The starting design is an 85-residue minibinder set against a BolA family transcriptional regulator. Its fourth strand pairs with a target strand, while its first helix and third strand lie against a target helix.

The target sequence is: MSTDPISGDAVAARLARVRAALADLSPSVLELIDESHRHEGHGGHRPGQLTHLRILIVSAAFAGQGRLARHRMVNGLLAAELTGGLHALAIEAKAPGE

The starting binder sequence is: DAALRRELRRHLRENGGIFIRSVYRGREYMALANRRTKVLYLFLPDTHYYVSNGGRPFTRRSAIRELREYYPEVDEADMEVEEKD

All structures and effects on binding described here are computed, and none comes from a laboratory measurement.

Binder residues His48, Tyr50 and Ser52 form backbone hydrogen bonds with target Ile91, Leu89 and His87, respectively. On the target helix, Leu68 is surrounded by binder side chains, and Arg67 forms a salt bridge with binder Asp1. The binder's second helix reaches target His39 and His42. Each mutant is built on and compared with the reference, meaning the best design so far.

Binder His48, on the fourth strand, hydrogen-bonds to target Arg67 and rests against it and His71. Would the His48Asp mutant lose grip on the target? No, its predicted grip tightens greatly, and it becomes the reference. Asp48 keeps the contact with target His71 and the backbone bond to Ile91, and now forms a salt bridge with Arg67. A negative carboxylate probably suits the positive arginine much better than a mostly neutral histidine does.

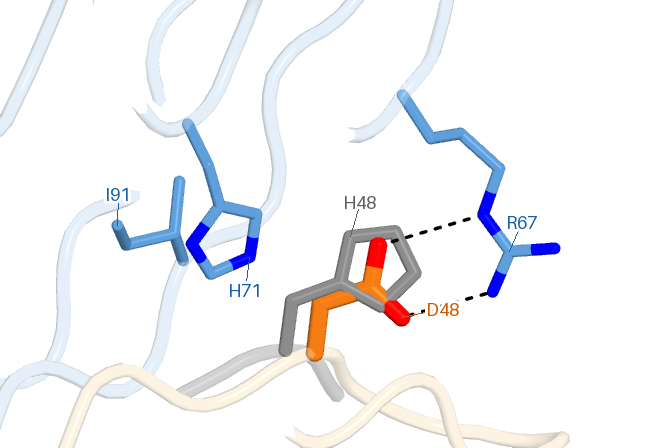
His48Asp is shown with the old side chain in gray, the new one in orange, and target Arg67, His71 and Ile91 in blue. Throughout, dashed lines are the polar contacts of just the one model drawn; the description keeps to bonds found in a majority of the models.

Binder Glu69, on the second helix, touches and hydrogen-bonds to target His42. Is Glu69Arg a good idea or a bad one for binding? Neither, really: modelled binding holds steady, and the reference stays. Arg69 still leans on the histidine but loses the hydrogen bond, which suggests that this bond contributes little.

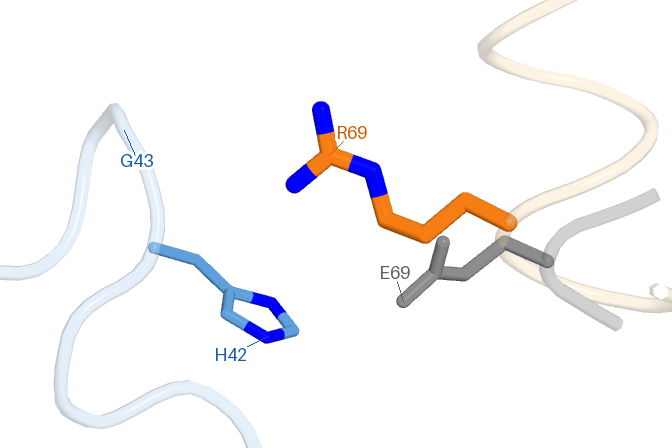
Glu69Arg is shown with target His42 and Gly43.

Binder Leu44 sits in a loop and only grazes target Arg67. Does Leu44Gly cost us anything? No, predicted binding improves, and the edit is carried forward. The backbone of Gly44 now hydrogen-bonds to that arginine. Glycine allows backbone angles that other residues resist, which may let the loop turn toward its partner.

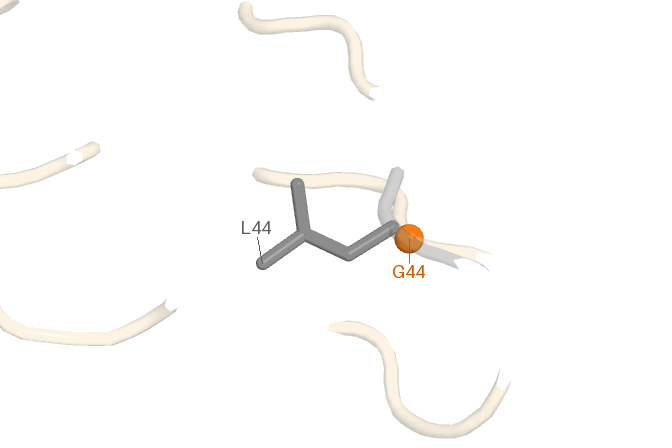
Leu44Gly is shown with no target residue near enough to draw.

Binder Asp48 holds a salt bridge to target Arg67. Would you estimate that Asp48Ala strengthens, weakens or preserves binding? It weakens binding, by this prediction, so Asp48 stays. Alanine retains the backbone bond to target Ile91 and the contact with His71, leaving the missing charge pair as the likely cause.

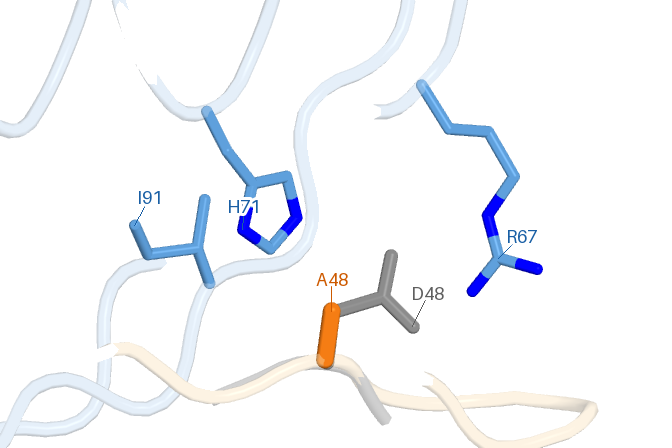
Asp48Ala is shown with target Arg67, His71 and Ile91.

Binder Ser22, on the first strand, has no lasting contact with the target. What effect does Ser22Val have on affinity? The prediction shows no discernible effect, and the edit is left behind. Valine makes no lasting contact either, so the interface presumably feels little of the change.

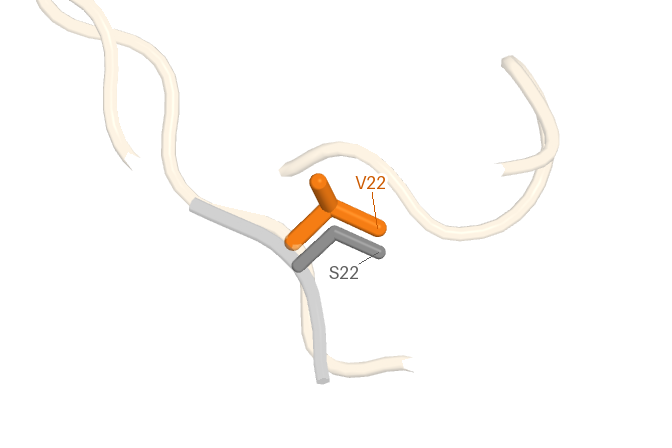
Ser22Val is shown with no target residue close enough to appear.

Binder Phe43, on the third strand, lies against target Arg67, Leu68 and His71. If the Phe43Asn mutant were made, would it lose grip? Yes, its grip is predicted to loosen sharply, and Phe43 is kept. Asparagine merely brushes target Arg67. Binder Tyr41 also loses touch with target His71 and Arg72, and binder Gly44 loses its hydrogen bond, although binder Tyr50 gains contacts with target His71 and Ile91. A small polar side chain probably cannot fill the ring's space or support its neighbours.

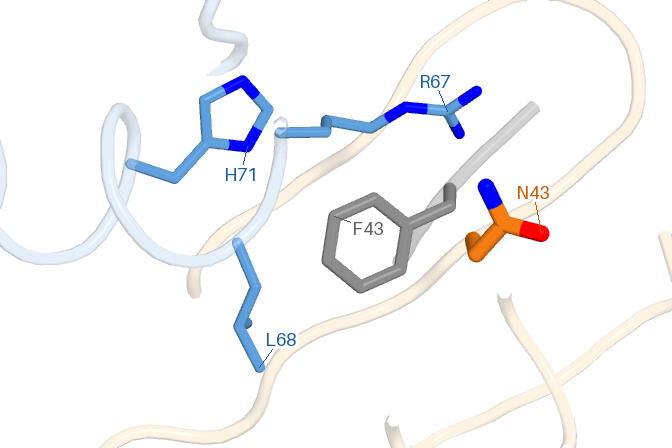
Phe43Asn is shown with target Arg67, Leu68 and His71.

Binder Leu4, on the first helix, rests on target Arg67. Is Leu4Gln a good or a bad idea? A bad one in the model: binding drops, and the reference stands. Glutamine keeps the contact and even adds a hydrogen bond to the arginine. That bond may not repay the cost of taking an amide out of water, whereas leucine suits the nonpolar part of an arginine side chain.

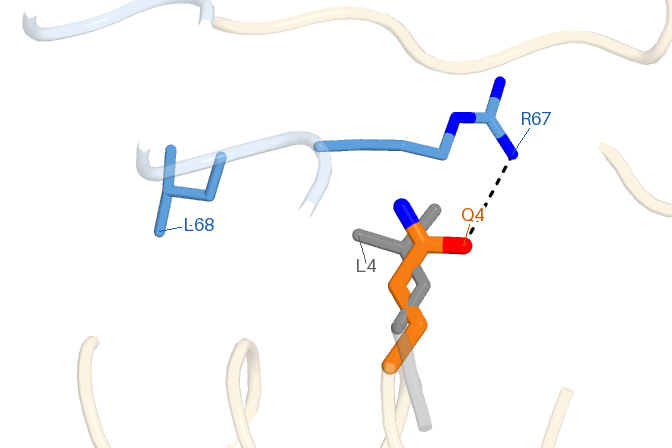
Leu4Gln is shown with target Arg67 and Leu68.

Binder Tyr50, on the fourth strand, touches target Asn75, Leu82 and Leu89. Does Tyr50Ile cost any binding? No, it brings a large predicted gain, and this mutant becomes the reference. Ile50 keeps the strand pairing and the contacts with target Asn75 and Leu89, giving up Leu82 for His71 and Ile91. Binder Glu7 gains hydrogen bonds to the backbone of target Arg67 and Leu68, and binder Leu32 reaches target Leu68, while the side chain of binder Ser52 loses its bonds to target His87. Compact, hydrophobic isoleucine favors strands and may let the whole binder settle more snugly.

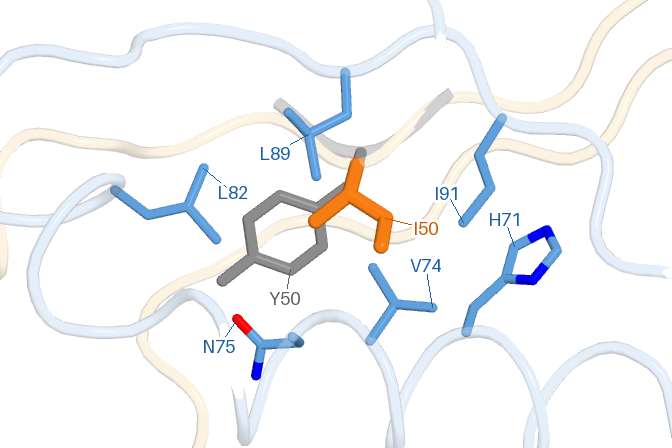
Tyr50Ile is shown with target His71, Val74, Asn75, Leu82, Leu89 and Ile91.

Binder Leu8, on the first helix, presses against target Leu68. Does Leu8Met strengthen, weaken or preserve binding? It preserves it, by the computed estimate, and Leu8 remains. Methionine makes only faint contact, but the other binder side chains around the target leucine may cover it well enough.

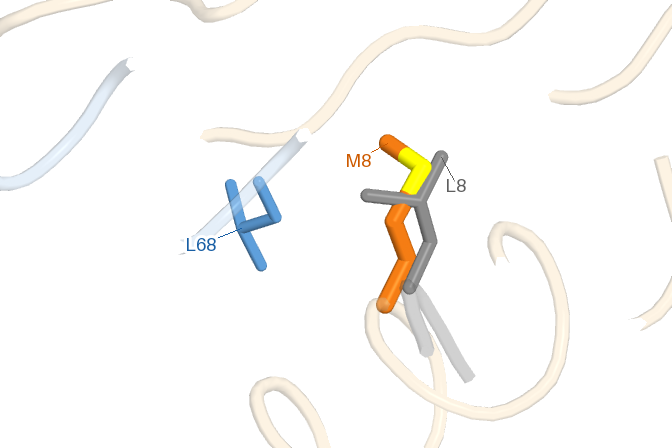
Leu8Met is shown with target Leu68.

Binder Glu7, on the same helix, touches target Gly66 and Leu68 and hydrogen-bonds to the backbone of Arg67, Leu68 and Ala69. How does Glu7Asp affect affinity? Predicted affinity is about the same, so the reference is unchanged. The shorter aspartate loses those bonds and touches only target Leu68. The contacts do not explain why this costs so little.

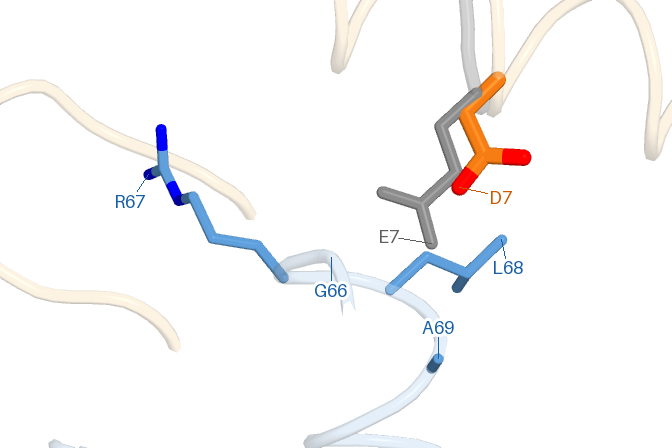
Glu7Asp is shown with target Gly66, Arg67, Leu68 and Ala69.

Binder Tyr41, on the third strand, lies across target Leu68, His71, Arg72 and Asn75, hydrogen-bonding to the last. Would Tyr41Phe loosen the binder's grip? No, the modelled grip stays much the same, and Tyr41 is retained. Phenylalanine loses the hydrogen bond but touches the same residues, suggesting that the ring matters more than the hydroxyl.

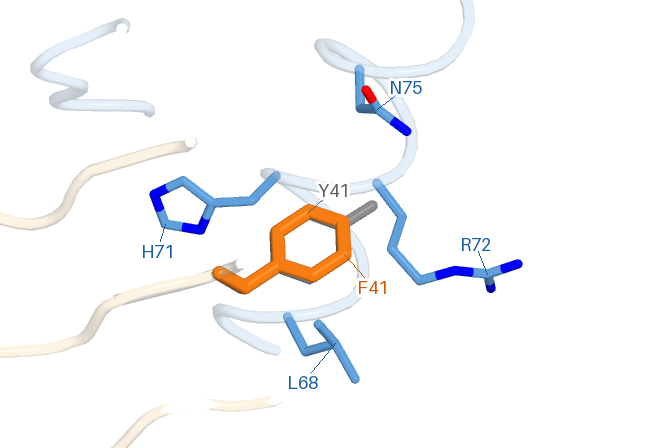
Tyr41Phe is shown with target Leu68, His71, Arg72 and Asn75.

Binder Glu69 still hydrogen-bonds to target His42 in the reference. Is Glu69Asp good or bad for binding? Neither, as predicted binding holds steady, and the edit is not adopted. Aspartate keeps the charge but scarcely reaches the histidine, so close contact there appears optional.

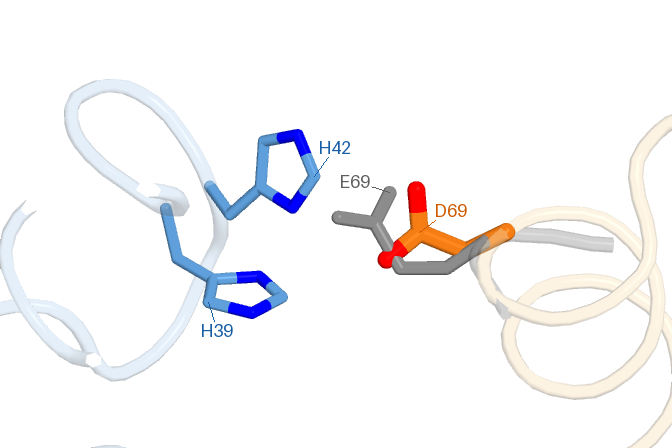
Glu69Asp is shown with target His39 and His42.

Binder Asp48 now hydrogen-bonds to target His71 as well as pairing with Arg67. Does Asp48Leu cost us anything? Yes, a great deal of predicted binding is lost, and Asp48 stays. Leucine keeps the backbone bond to target Ile91 and still touches His71, but the salt bridge and side-chain hydrogen bond vanish. Binder Glu7 also loses its contact with target Gly66 and its bonds to Arg67 and Leu68. New contacts from binder Tyr49, Ile50 and Ser52, to target His71, Val74 and Leu86 respectively, do not compensate. Nonpolar bulk beside the arginine may add to the penalty for removing the charge.

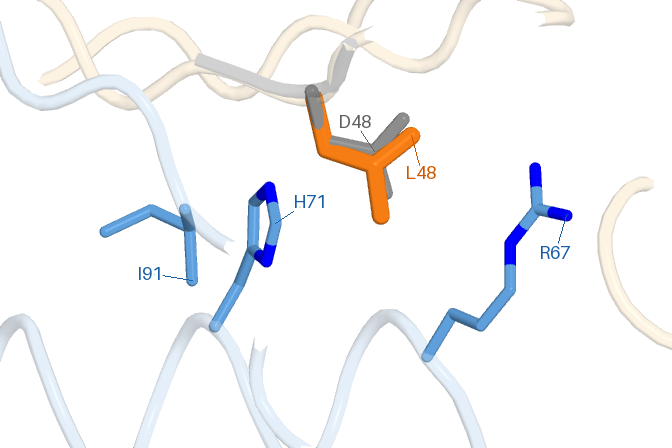
Asp48Leu is shown with target Arg67, His71 and Ile91.

Binder Glu69 has kept its bond to target His42 while the reference has acquired Gly44 and Ile50. In this setting, does Glu69Arg strengthen, weaken or preserve binding? It preserves it, by this prediction, and Glu69 remains. Arginine touches target His42 and hydrogen-bonds instead to the backbone of target Gly43, an exchange with no apparent benefit.

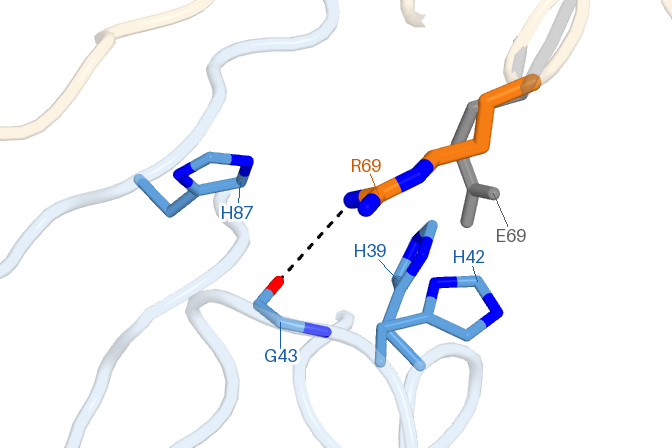
Glu69Arg is shown with target His39, His42, Gly43 and His87.

What happens to affinity when Glu69Asn replaces the binder's partner for target His42 with a short, neutral amide? Computed affinity shows no discernible change, and the reference stands. Asparagine only skims the histidine. Negative, positive and neutral side chains all fare alike here, so the position seems to carry little of the interface.

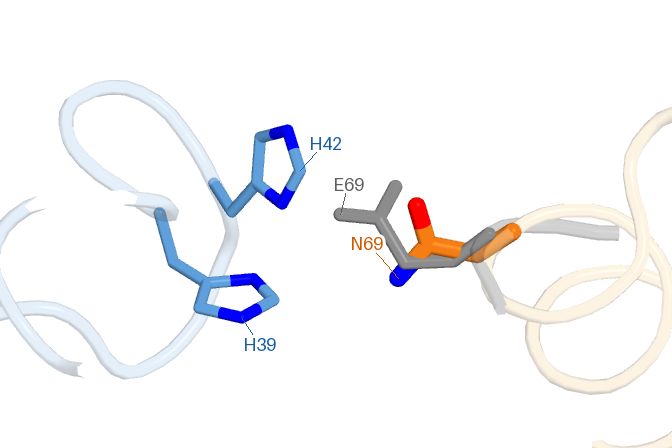
Glu69Asn is shown with target His39 and His42.

Binder Tyr70, on the second helix, hydrogen-bonds to target His52 and rests on Ala88. Would the Tyr70Glu mutant lose grip? No, its expected grip is about the same, and the edit is set aside. Glutamate loses the bond and just grazes target His39 and Ala88, while binder Ile50 picks up target Val74. Either the tyrosine adds little or that new contact offsets its loss.

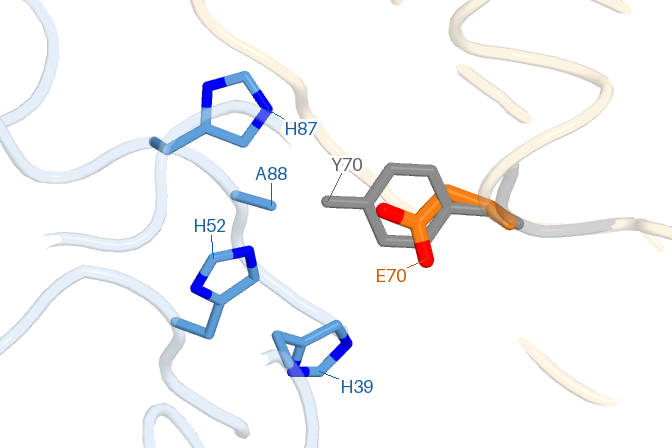
Tyr70Glu is shown with target His39, His52, His87 and Ala88.

Binder Glu66, also on the second helix, makes glancing contact with target His87. Is Glu66Arg a good idea or a bad one? Neither, really: predicted binding is level, and Glu66 stays. Arginine only brushes target Gly43 and His87, probably too lightly for the reversed charge to matter.

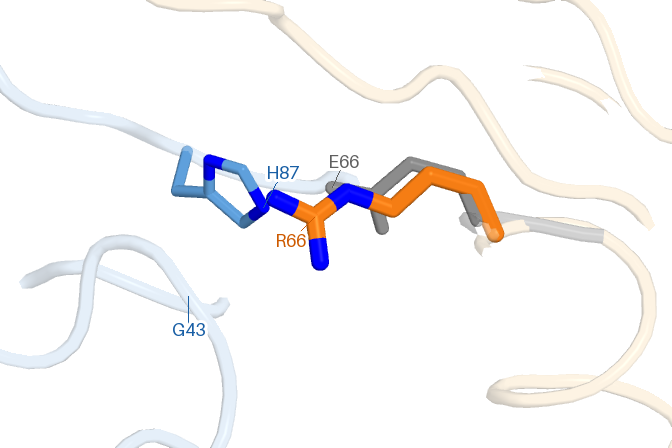
Glu66Arg is shown with target Gly43 and His87.

Binder Val51, on the fourth strand, sits against target His87. Is there any cost to Val51Ile? No, modelled binding holds, and the reference is unchanged. Isoleucine touches target Ala88 instead. Both branched side chains suit a strand, and the swap of contacts looks like an even trade.

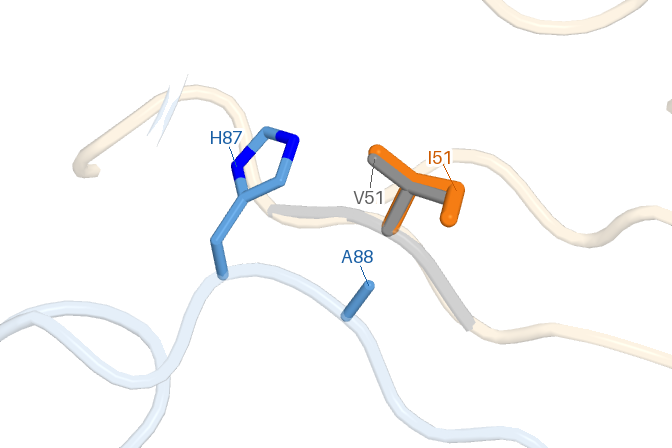
Val51Ile is shown with target His87 and Ala88.

Binder Val39, on the third strand, touches target Asn75. Would you expect Val39Thr to strengthen, weaken or preserve binding? It preserves it, by the computed estimate, and Val39 is kept. Similarly shaped threonine holds the contact and adds a hydrogen bond to the asparagine, while binder Ser52 no longer rests against target His87. The new bond may simply replace one made with water.

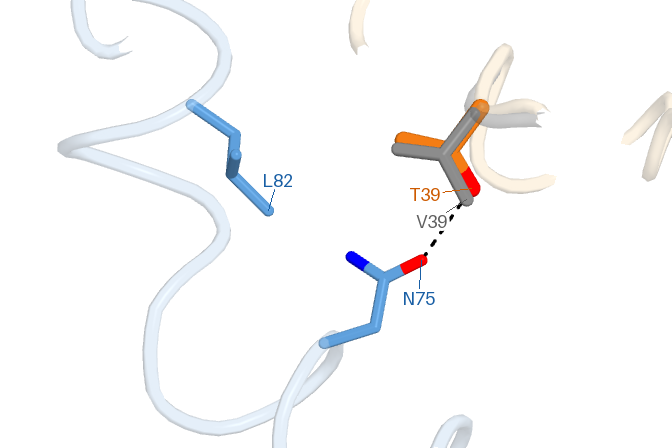
Val39Thr is shown with target Asn75 and Leu82.

The best design overall combines His48Asp, Leu44Gly and Tyr50Ile. It is predicted to bind far better than the start, and its interface is modelled with confidence.

Its sequence is: DAALRRELRRHLRENGGIFIRSVYRGREYMALANRRTKVLYLFGPDTDYIVSNGGRPFTRRSAIRELREYYPEVDEADMEVEEKD

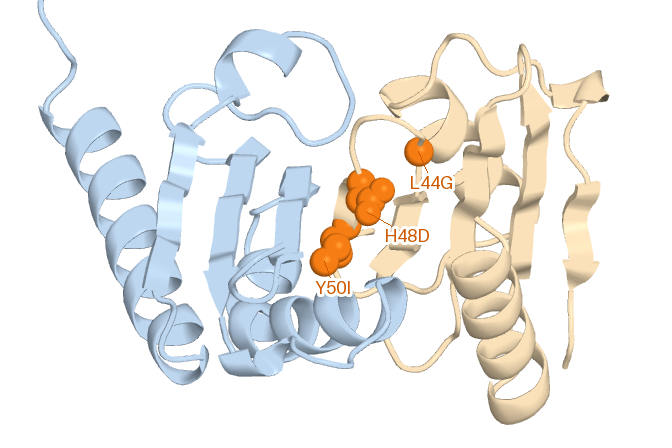
The final complex is shown with the target in pale blue, the binder in pale orange, and the side chains that differ from the start as orange spheres.

For this target, the predictions favor a binder that pairs a strand with target His87 to Ile91 while covering the helix bearing Arg67, Leu68 and His71. On the binder, they favor aspartate at position 48 to meet the arginine's charge, compact hydrophobic isoleucine at 50 between the target's helix and strand, and an aromatic ring at 43 against that helix. They also prefer glycine at 44, whose backbone can bond to the arginine, and nonpolar leucine at 4.

Conservative edits at binder positions 7, 8, 39, 41 and 51 leave predicted binding much as it is, as do valine at 22 and the changes of charge tried at 66, 69 and 70. The predictions argue against removing the negative charge at 48, especially for a bulky side chain, and against putting polar amides at 43 or 4, even where this adds a hydrogen bond.